# An antibody Fv against an integron-associated effector binding protein

The target was the integron-associated effector binding protein domain-containing protein from Bacteria candidate phyla.

Target sequence: MKNIISGLFVRTTNENNKASEDLGNLWGEFIQKDLKSEFGENIVSPLVYVVYTNYENDFKKGDYDVYLGFKVKEKTSDFPSIFVEEEKFQIFEFDYNSVEDIAEAWKKIWAMTDLPRKYSFDLEEYDFENKKFKIYISLK

Starting Fv, numbered sequentially along each chain (H: marks heavy-chain residues, L: light-chain residues, and target residues have no prefix): VH: EVKLLESGGGLVQPGGSQKLSCAASGFTFSDYVMSWVRQAPGKGLEWIGEIYPDGILKNYTPSLKDKFIISRDNAKNTLYLQMSKVRSEDTALYYCARLSFGENSYWGQGTTLTVSS VL: DIVMTQAAFSNPVTLGTSASISCRSSKSLADLGPYAGLYWYLQKPGQSPQLLIYQISNRASGVPDRFSSSGSGTDFTLRISRVEAEDVGVYYCAQRTPISVTFGGGTKLEIK

Modelled complex:
């Protein structure tokens, strides 16, 4: 299956807590733009994806790219898109009740100092209907 | 140092109009969502609304959206609140704020609007 | 519409003891869509509000560790251990989404 994610884009950093602001703004834009209608039948599934990629360094320092959107059949010229390459992923599954669950999930992952992170692509996959999300961590 | 300075308050007659300003400095104003919050005398905080960096996307407390218009001039680092048909219940201290999703939150000192009959 | 409910006054506390301030939302954070969170603000007498807690349980920069917050769903609690005279003020909870902010009515901390 193709792994093209299309939607909105920001380049941000975890330094000085900038990512919290930029991601909140990105989600606000996502809610207001109604991308589901824009993409129509090009959407592969109702799940919402966040893709982290193009890291300058790691989770502590440097800039990285963020895509927020839907998995689509084909790239469109009107919206940022990223092709997520086939990777070896460690998958973590969580219940979603609030943004704190997302932050706590990442804290747990960041505390796994033995996790051989590749920093190629990392994804969040949201199933809001079932109040669950998954985090995909690319491995060396 | 982040600074937010509101101005344009004062005395206004019922039914009148008023425009408040907030001068921002110490950060890249054009990167942030900005908010207006008010506090009537002896009352709690009431979020009025917000405006996104593009100056187009705006959200309001539903009961206030037809009464207030938020705008911004990114070239001047200035946030605005246009009020119309003001009433006595609009008497309040009006705060300019950058309400972060993270650990930072910045508020001005506020400007007082008094609507007298 | 979201309603955030707080009692107008805390139970009066003696300096050096603990205080708790409750906040209840009319809608669960899980039902407010993506990136919904809960925040606590303090307004000291004569001052602008200041952020204490962001995203349910995280202390803002410079906030002493005697402030803590917990909760989930609709029910949240701010705890202040070892209350000091400078903690006097009104505490507001706020529920924030990327497109809205709703403040509670505020709880005034009272010291015996």

All structures and binding outcomes here are predictions from modeled interfaces, not measurements.

## The light-chain framework and CDR-L1

The first candidate, L:Tyr54→His, altered a framework residue with no persistent target contact. It ranked lower than the starting design, which remained the template. Histidine made no lasting contact either, but L:Tyr35 lost its hydrogen bond to the Ser20 backbone, so the tyrosine may have supported CDR-L1 indirectly.

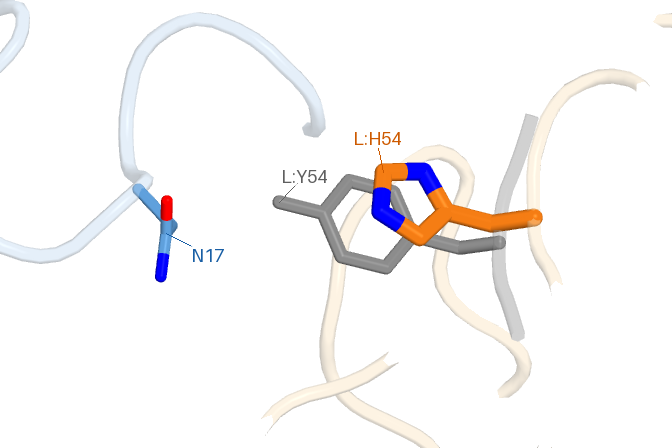
L:Tyr54→His near Asn17, with the old side chain in gray, the new one in orange and the target in blue. Throughout, dashed lines are the polar contacts of just the one model drawn; the text goes by what most predictions agree on, which may be fewer bonds.

L:Ala30→Ser/L:Ala36→Ser changed two CDR-L1 alanines whose backbones bonded to those of Asn97 and Val99, respectively. Predicted binding was stronger, and this became the template. L:Ser30 kept its bond, whereas L:Ser36 only grazed Val99. L:Pro34 exchanged Ile31 for Ile102 and Tyr126, and the L:Leu32 backbone bonded to Tyr96, suggesting a better-seated loop. L:Tyr35 again lost its Ser20 bond, so that loss alone was a poor guide to the outcome.

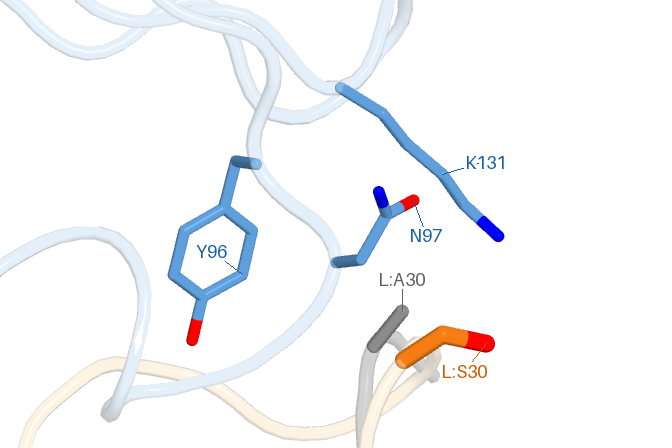
L:Ala30→Ser with Tyr96, Asn97 and Lys131.

## CDR-H2, CDR-H3 and the light-chain contacts

In H:Asn59→His/L:Ser57→Tyr, the original asparagine hydrogen-bonded to Gln32 and the serine to Glu100. The pair was expected to hurt greatly. Histidine preserved the Gln32 bond, but tyrosine merely rested against Glu100. Losing a small hydroxyl donor beside a carboxylate was a plausible cause, although neither change was tested alone.

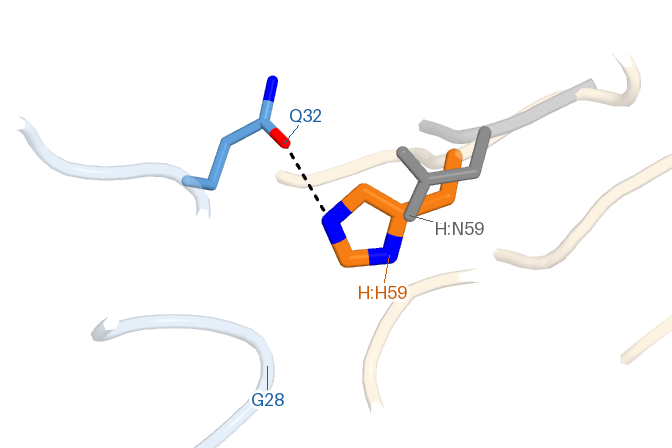
H:Asn59→His with Gly28 and Gln32.

H:Leu99→Trp/H:Phe101→Pro altered CDR-H3, where the leucine brushed Glu21 and the phenylalanine lay against Glu21 and Gly24, bonding to Glu21 through its backbone. This candidate ranked far lower. The Fv docked differently, with proline against Asp114 and tryptophan making no stable contact. Proline lacks a backbone NH and tryptophan adds bulk, so either could have disrupted the loop.

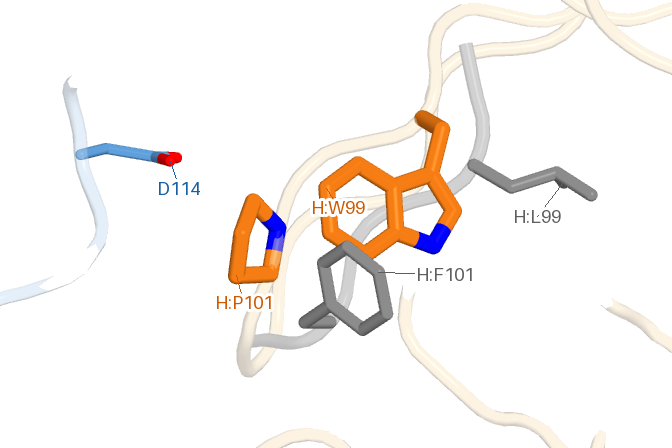
H:Leu99→Trp/H:Phe101→Pro with Asp114, the old binder laid onto the new pose.

H:Leu57→Thr shortened a CDR-H2 side chain that lay against Glu29 and Gln32. Predicted binding was much weaker, and no reliable docking emerged. Leucine probably covered the aliphatic stems of these polar helix residues in a way that the shorter threonine could not.

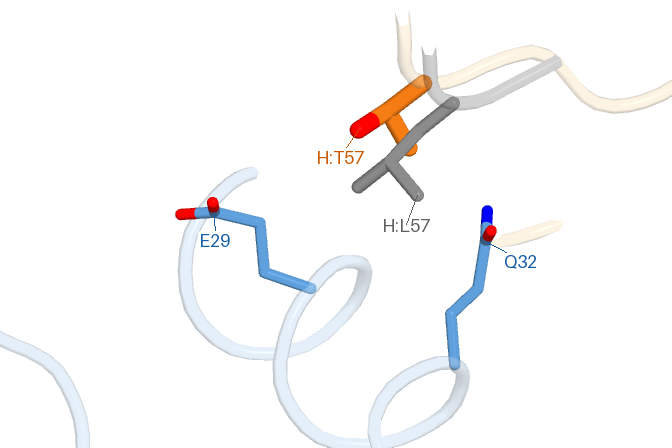
H:Leu57→Thr with Glu29 and Gln32.

H:Asn104→Phe/L:Leu32→Ile replaced an asparagine that grazed Asn17 and a leucine whose backbone bonded to Tyr96. The candidate fell well below the template. Phenylalanine only brushed Asn16, isoleucine lost the Tyr96 bond, and L:Pro34 left Ile102 and Tyr126. Branching near the backbone may have unseated CDR-L1.

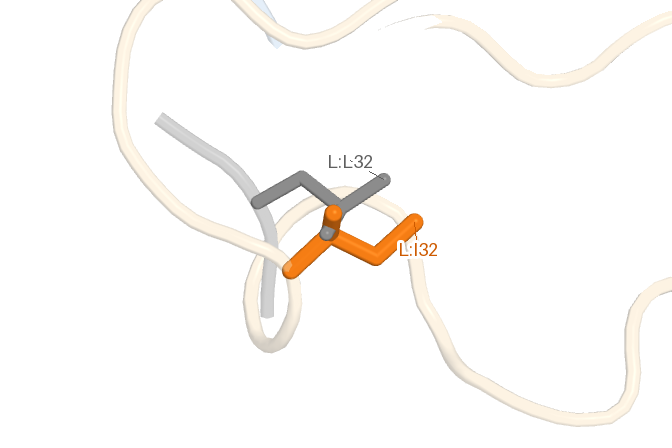
L:Leu32→Ile, with no target residue close enough to draw.

H:Phe101→Trp/L:Ser30→Gly enlarged the ring over Glu21 and Gly24 and removed the side chain beside Asn97. Together they were expected to hurt badly. Tryptophan retained the old contacts and added a hydrogen bond to Asn25. Glycine kept the backbone bond to Asn97 but no longer packed there, and the CDR-L1 contacts from L:Leu32 to Tyr96 and from L:Pro34 to Ile102 and Tyr126 disappeared. A looser loop could have contributed.

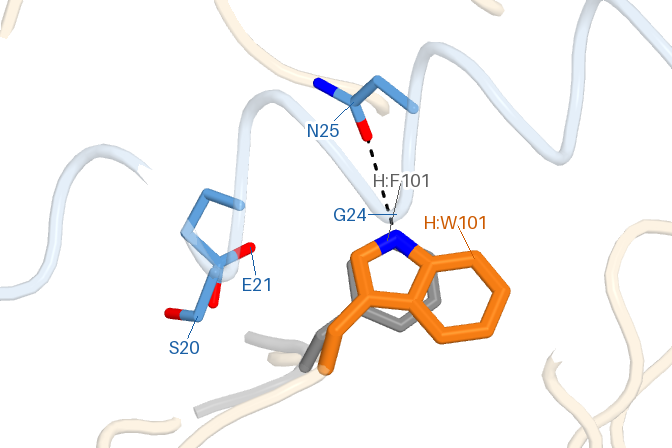
H:Phe101→Trp with Ser20, Glu21, Gly24 and Asn25.

H:Ile56→Ser/L:Ser30→Pro changed a CDR-H2 residue without lasting target contact and the serine paired with the Asn97 backbone. It ranked much lower, and the complex could not be placed with confidence. Proline, rigid and unable to donate a backbone hydrogen bond, was the likelier cause.

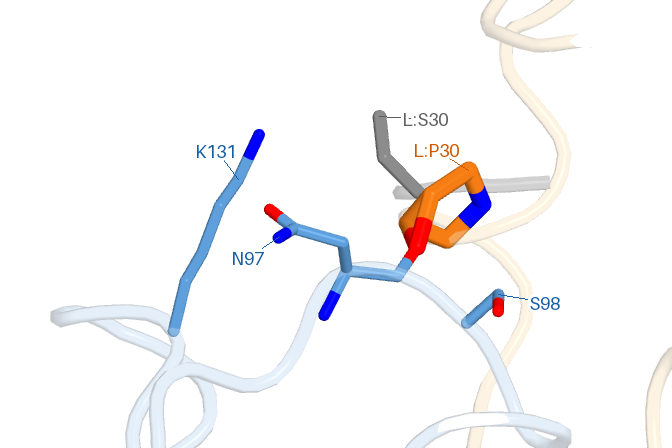
L:Ser30→Pro with Asn97, Ser98 and Lys131.

H:Phe101→Tyr/L:Pro34→Asp added a hydroxyl to the ring by Glu21 and replaced the proline nestled among Trp27, Ile102, Tyr126 and Phe128. Predicted binding weakened sharply. The Fv adopted another pose, with tyrosine on Gln90 and Leu115 and aspartate making no steady contact. A charge probably suited proline's hydrophobic pocket poorly, though tyrosine may have shared the cost.

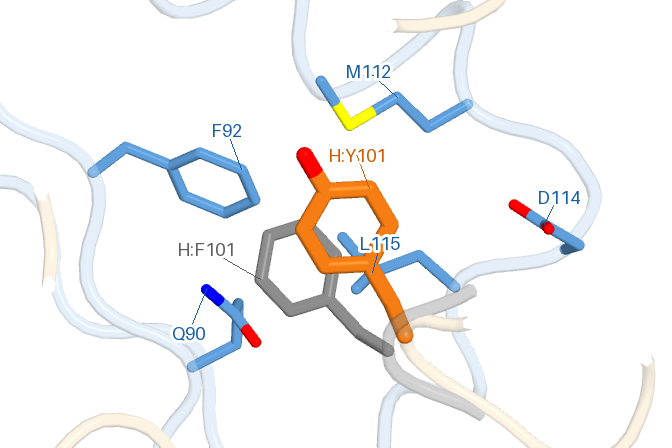
H:Phe101→Tyr with Gln90, Phe92, Met112, Asp114 and Leu115, the old binder laid onto the new pose.

## CDR-L3 against Trp27 and Ile31

L:Pro98→Tyr replaced a compact ring resting on Trp27 and Ile31. This single change was expected to hurt severely. The pose shifted: tyrosine met Phe92, Phe94, Lys108 and the Glu93 backbone, while CDR-H2 lost contacts with Gly28 and Glu29. The original site apparently could not accommodate the larger ring or the altered backbone.

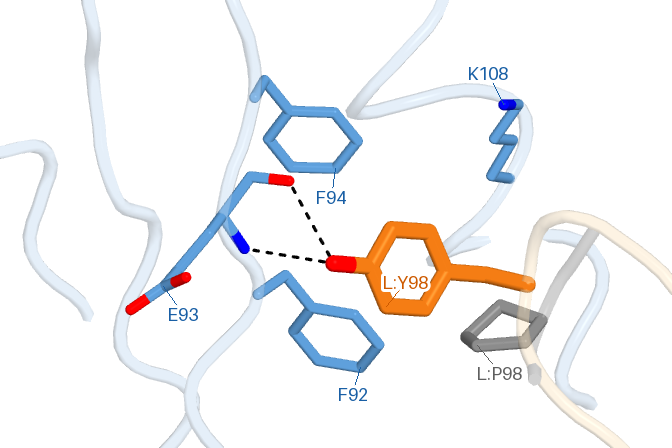
L:Pro98→Tyr with Phe92, Glu93, Phe94 and Lys108, the old binder laid onto the new pose.

L:Pro98→Ala/L:Ile99→Leu trimmed the same proline and reshaped its neighbor, which touched Gly28, Ile31 and Gln32. The candidate ranked far below the template and gave no dependable pose. Both replacements of this proline had fared poorly, suggesting that its shape or rigidity mattered, though the leucine could also have contributed here.

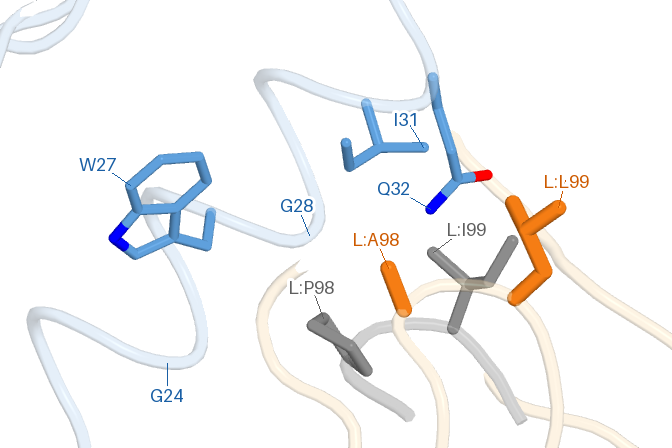
L:Pro98→Ala/L:Ile99→Leu with Gly24, Trp27, Gly28, Ile31 and Gln32.

## Around Asn25 and Asn97

H:Val33→Leu/H:Ile56→Ser lengthened a CDR-H1 residue that scarcely reached Asn25 and revisited the noncontacting isoleucine. It ranked higher and became the template. Leucine packed against Asn25, serine stayed clear of the target, and H:Tyr52 gained hydrogen bonds to Gln32 and the backbones of Asn25 and Glu29. Leucine's reach may have filled a gap, but its effect was not isolated. The tolerance of H:Ser56 here also pointed to L:Pro30 as the earlier liability.

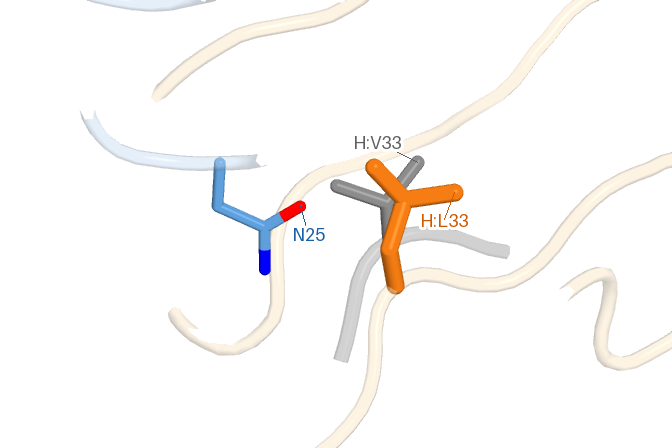
H:Val33→Leu with Asn25.

L:Leu29→Ser exchanged a CDR-L1 leucine that only skimmed Asn97, Ser98 and Val99. The change was expected to help and was carried into the template. Serine hydrogen-bonded to the Asn97 backbone and packed against Ser98. Nearby, L:Ser30 gained contacts with Lys131 and the Asn97 backbone, and the L:Gly33 backbone bonded to Tyr96. A small polar group evidently complemented this polar loop better than leucine.

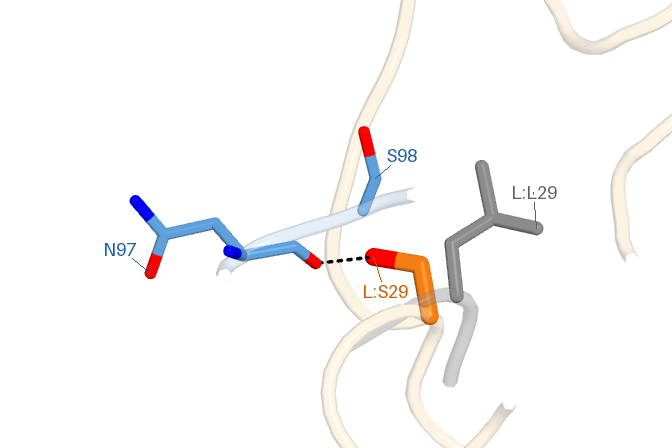
L:Leu29→Ser with Asn97 and Ser98.

H:Leu33→Val/H:Phe101→Trp reversed the extension toward Asn25 and again enlarged the ring over Glu21 and Gly24. Predicted binding was weaker. Tryptophan reached Ser20 and bonded to Asn25, but valine hardly touched Asn25, H:Tyr52 lost its bonds to the target backbone, and H:Ser100 lost its bond to Glu21. Both candidates with this tryptophan ranked lower despite its added contacts, although each carried a second change.

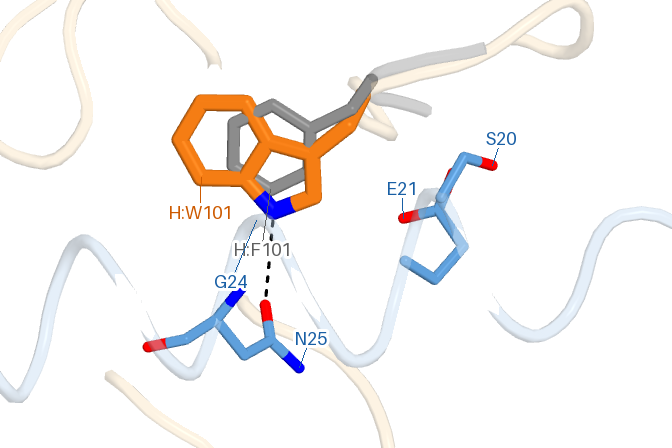
H:Phe101→Trp with Ser20, Glu21, Gly24 and Asn25.

H:Tyr52→Asp removed a ring that lay on Asn25 and Gly28 and bonded to the Asn25 and Glu29 backbones. The ranking was essentially unchanged, and the template was kept. Aspartate made no persistent contact, while H:Pro53 came to rest on Asn25. This may have compensated in part, but the contacts did not fully explain the tolerance.

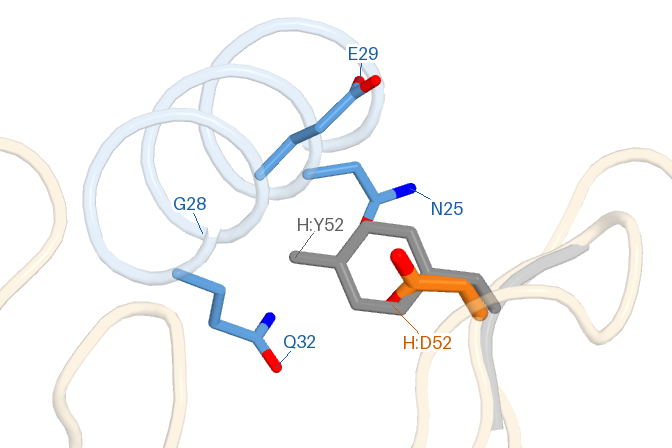
H:Tyr52→Asp with Asn25, Gly28, Glu29 and Gln32.

H:Tyr52→Ser/L:Ser29→Gly removed the same ring along with the hydroxyl beside the Asn97 backbone. The combination was expected to hurt. H:Ser52 had no steady contact, H:Pro53 again met Asn25, and L:Gly29 only brushed Asn97 and Ser98. Since the tyrosine had already proved replaceable, losing the light-chain hydrogen bond was the more likely cause.

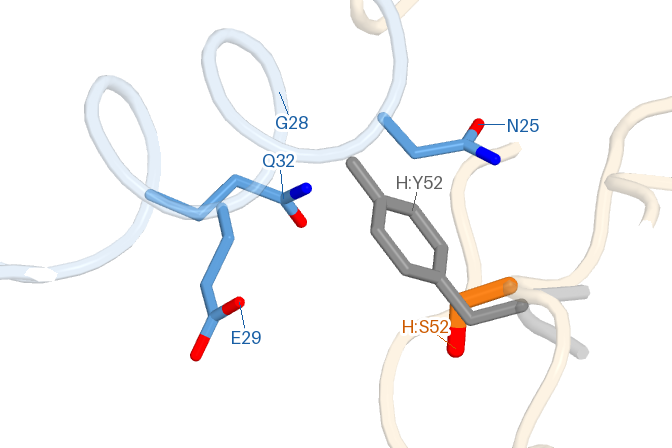
H:Tyr52→Ser with Asn25, Gly28, Glu29 and Gln32.

## The interface as a whole

The best design carried H:Val33→Leu/H:Ile56→Ser/L:Leu29→Ser/L:Ala30→Ser/L:Ala36→Ser. It ranked far higher than the starting Fv, with a confidently predicted interface.

Final sequence: VH: EVKLLESGGGLVQPGGSQKLSCAASGFTFSDYLMSWVRQAPGKGLEWIGEIYPDGSLKNYTPSLKDKFIISRDNAKNTLYLQMSKVRSEDTALYYCARLSFGENSYWGQGTTLTVSS VL: DIVMTQAAFSNPVTLGTSASISCRSSKSSSDLGPYSGLYWYLQKPGQSPQLLIYQISNRASGVPDRFSSSGSGTDFTLRISRVEAEDVGVYYCAQRTPISVTFGGGTKLEIK

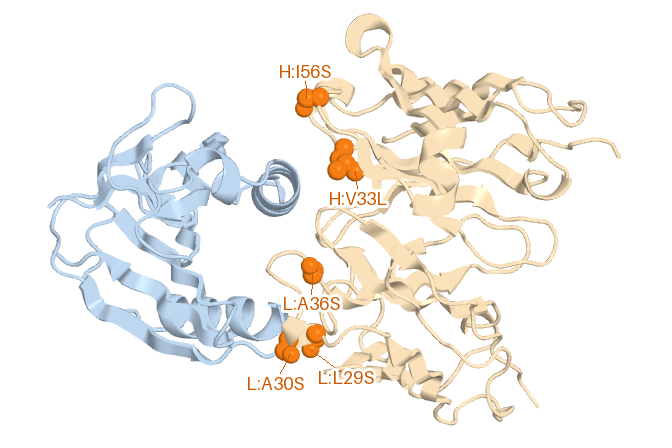
The final complex, with the target in pale blue, the binder in pale orange and side chains that differ from the start as orange spheres.

The predictions favored compact nonpolar residues around the target's Trp27: L:Pro34 toward Ile102, Tyr126 and Phe128, and L:Pro98 with L:Ile99 toward Ile31. Along the same helix, they favored keeping the L:Tyr35 and H:Phe101 rings near Gly24, H:Leu33 against Asn25 and H:Leu57 against Glu29. H:Tyr52 mattered less than its contacts implied.

At the polar margin, the favored design placed small hydroxyl side chains, L:Ser29 and L:Ser30, beside Asn97, and L:Ser57 beside Glu100. It also preserved backbone bonds to Tyr96 and Glu21 and the salt bridge from L:Asp31 to Lys131.

Single changes argued against shortening H:Leu57, placing tyrosine at L:Pro98 or putting histidine in place of the framework L:Tyr54. With less certainty, paired changes argued against a charge at L:Pro34, glycine at L:Ser29, glycine or proline at L:Ser30, isoleucine at L:Leu32, bulk at L:Ser57 and replacing H:Phe101.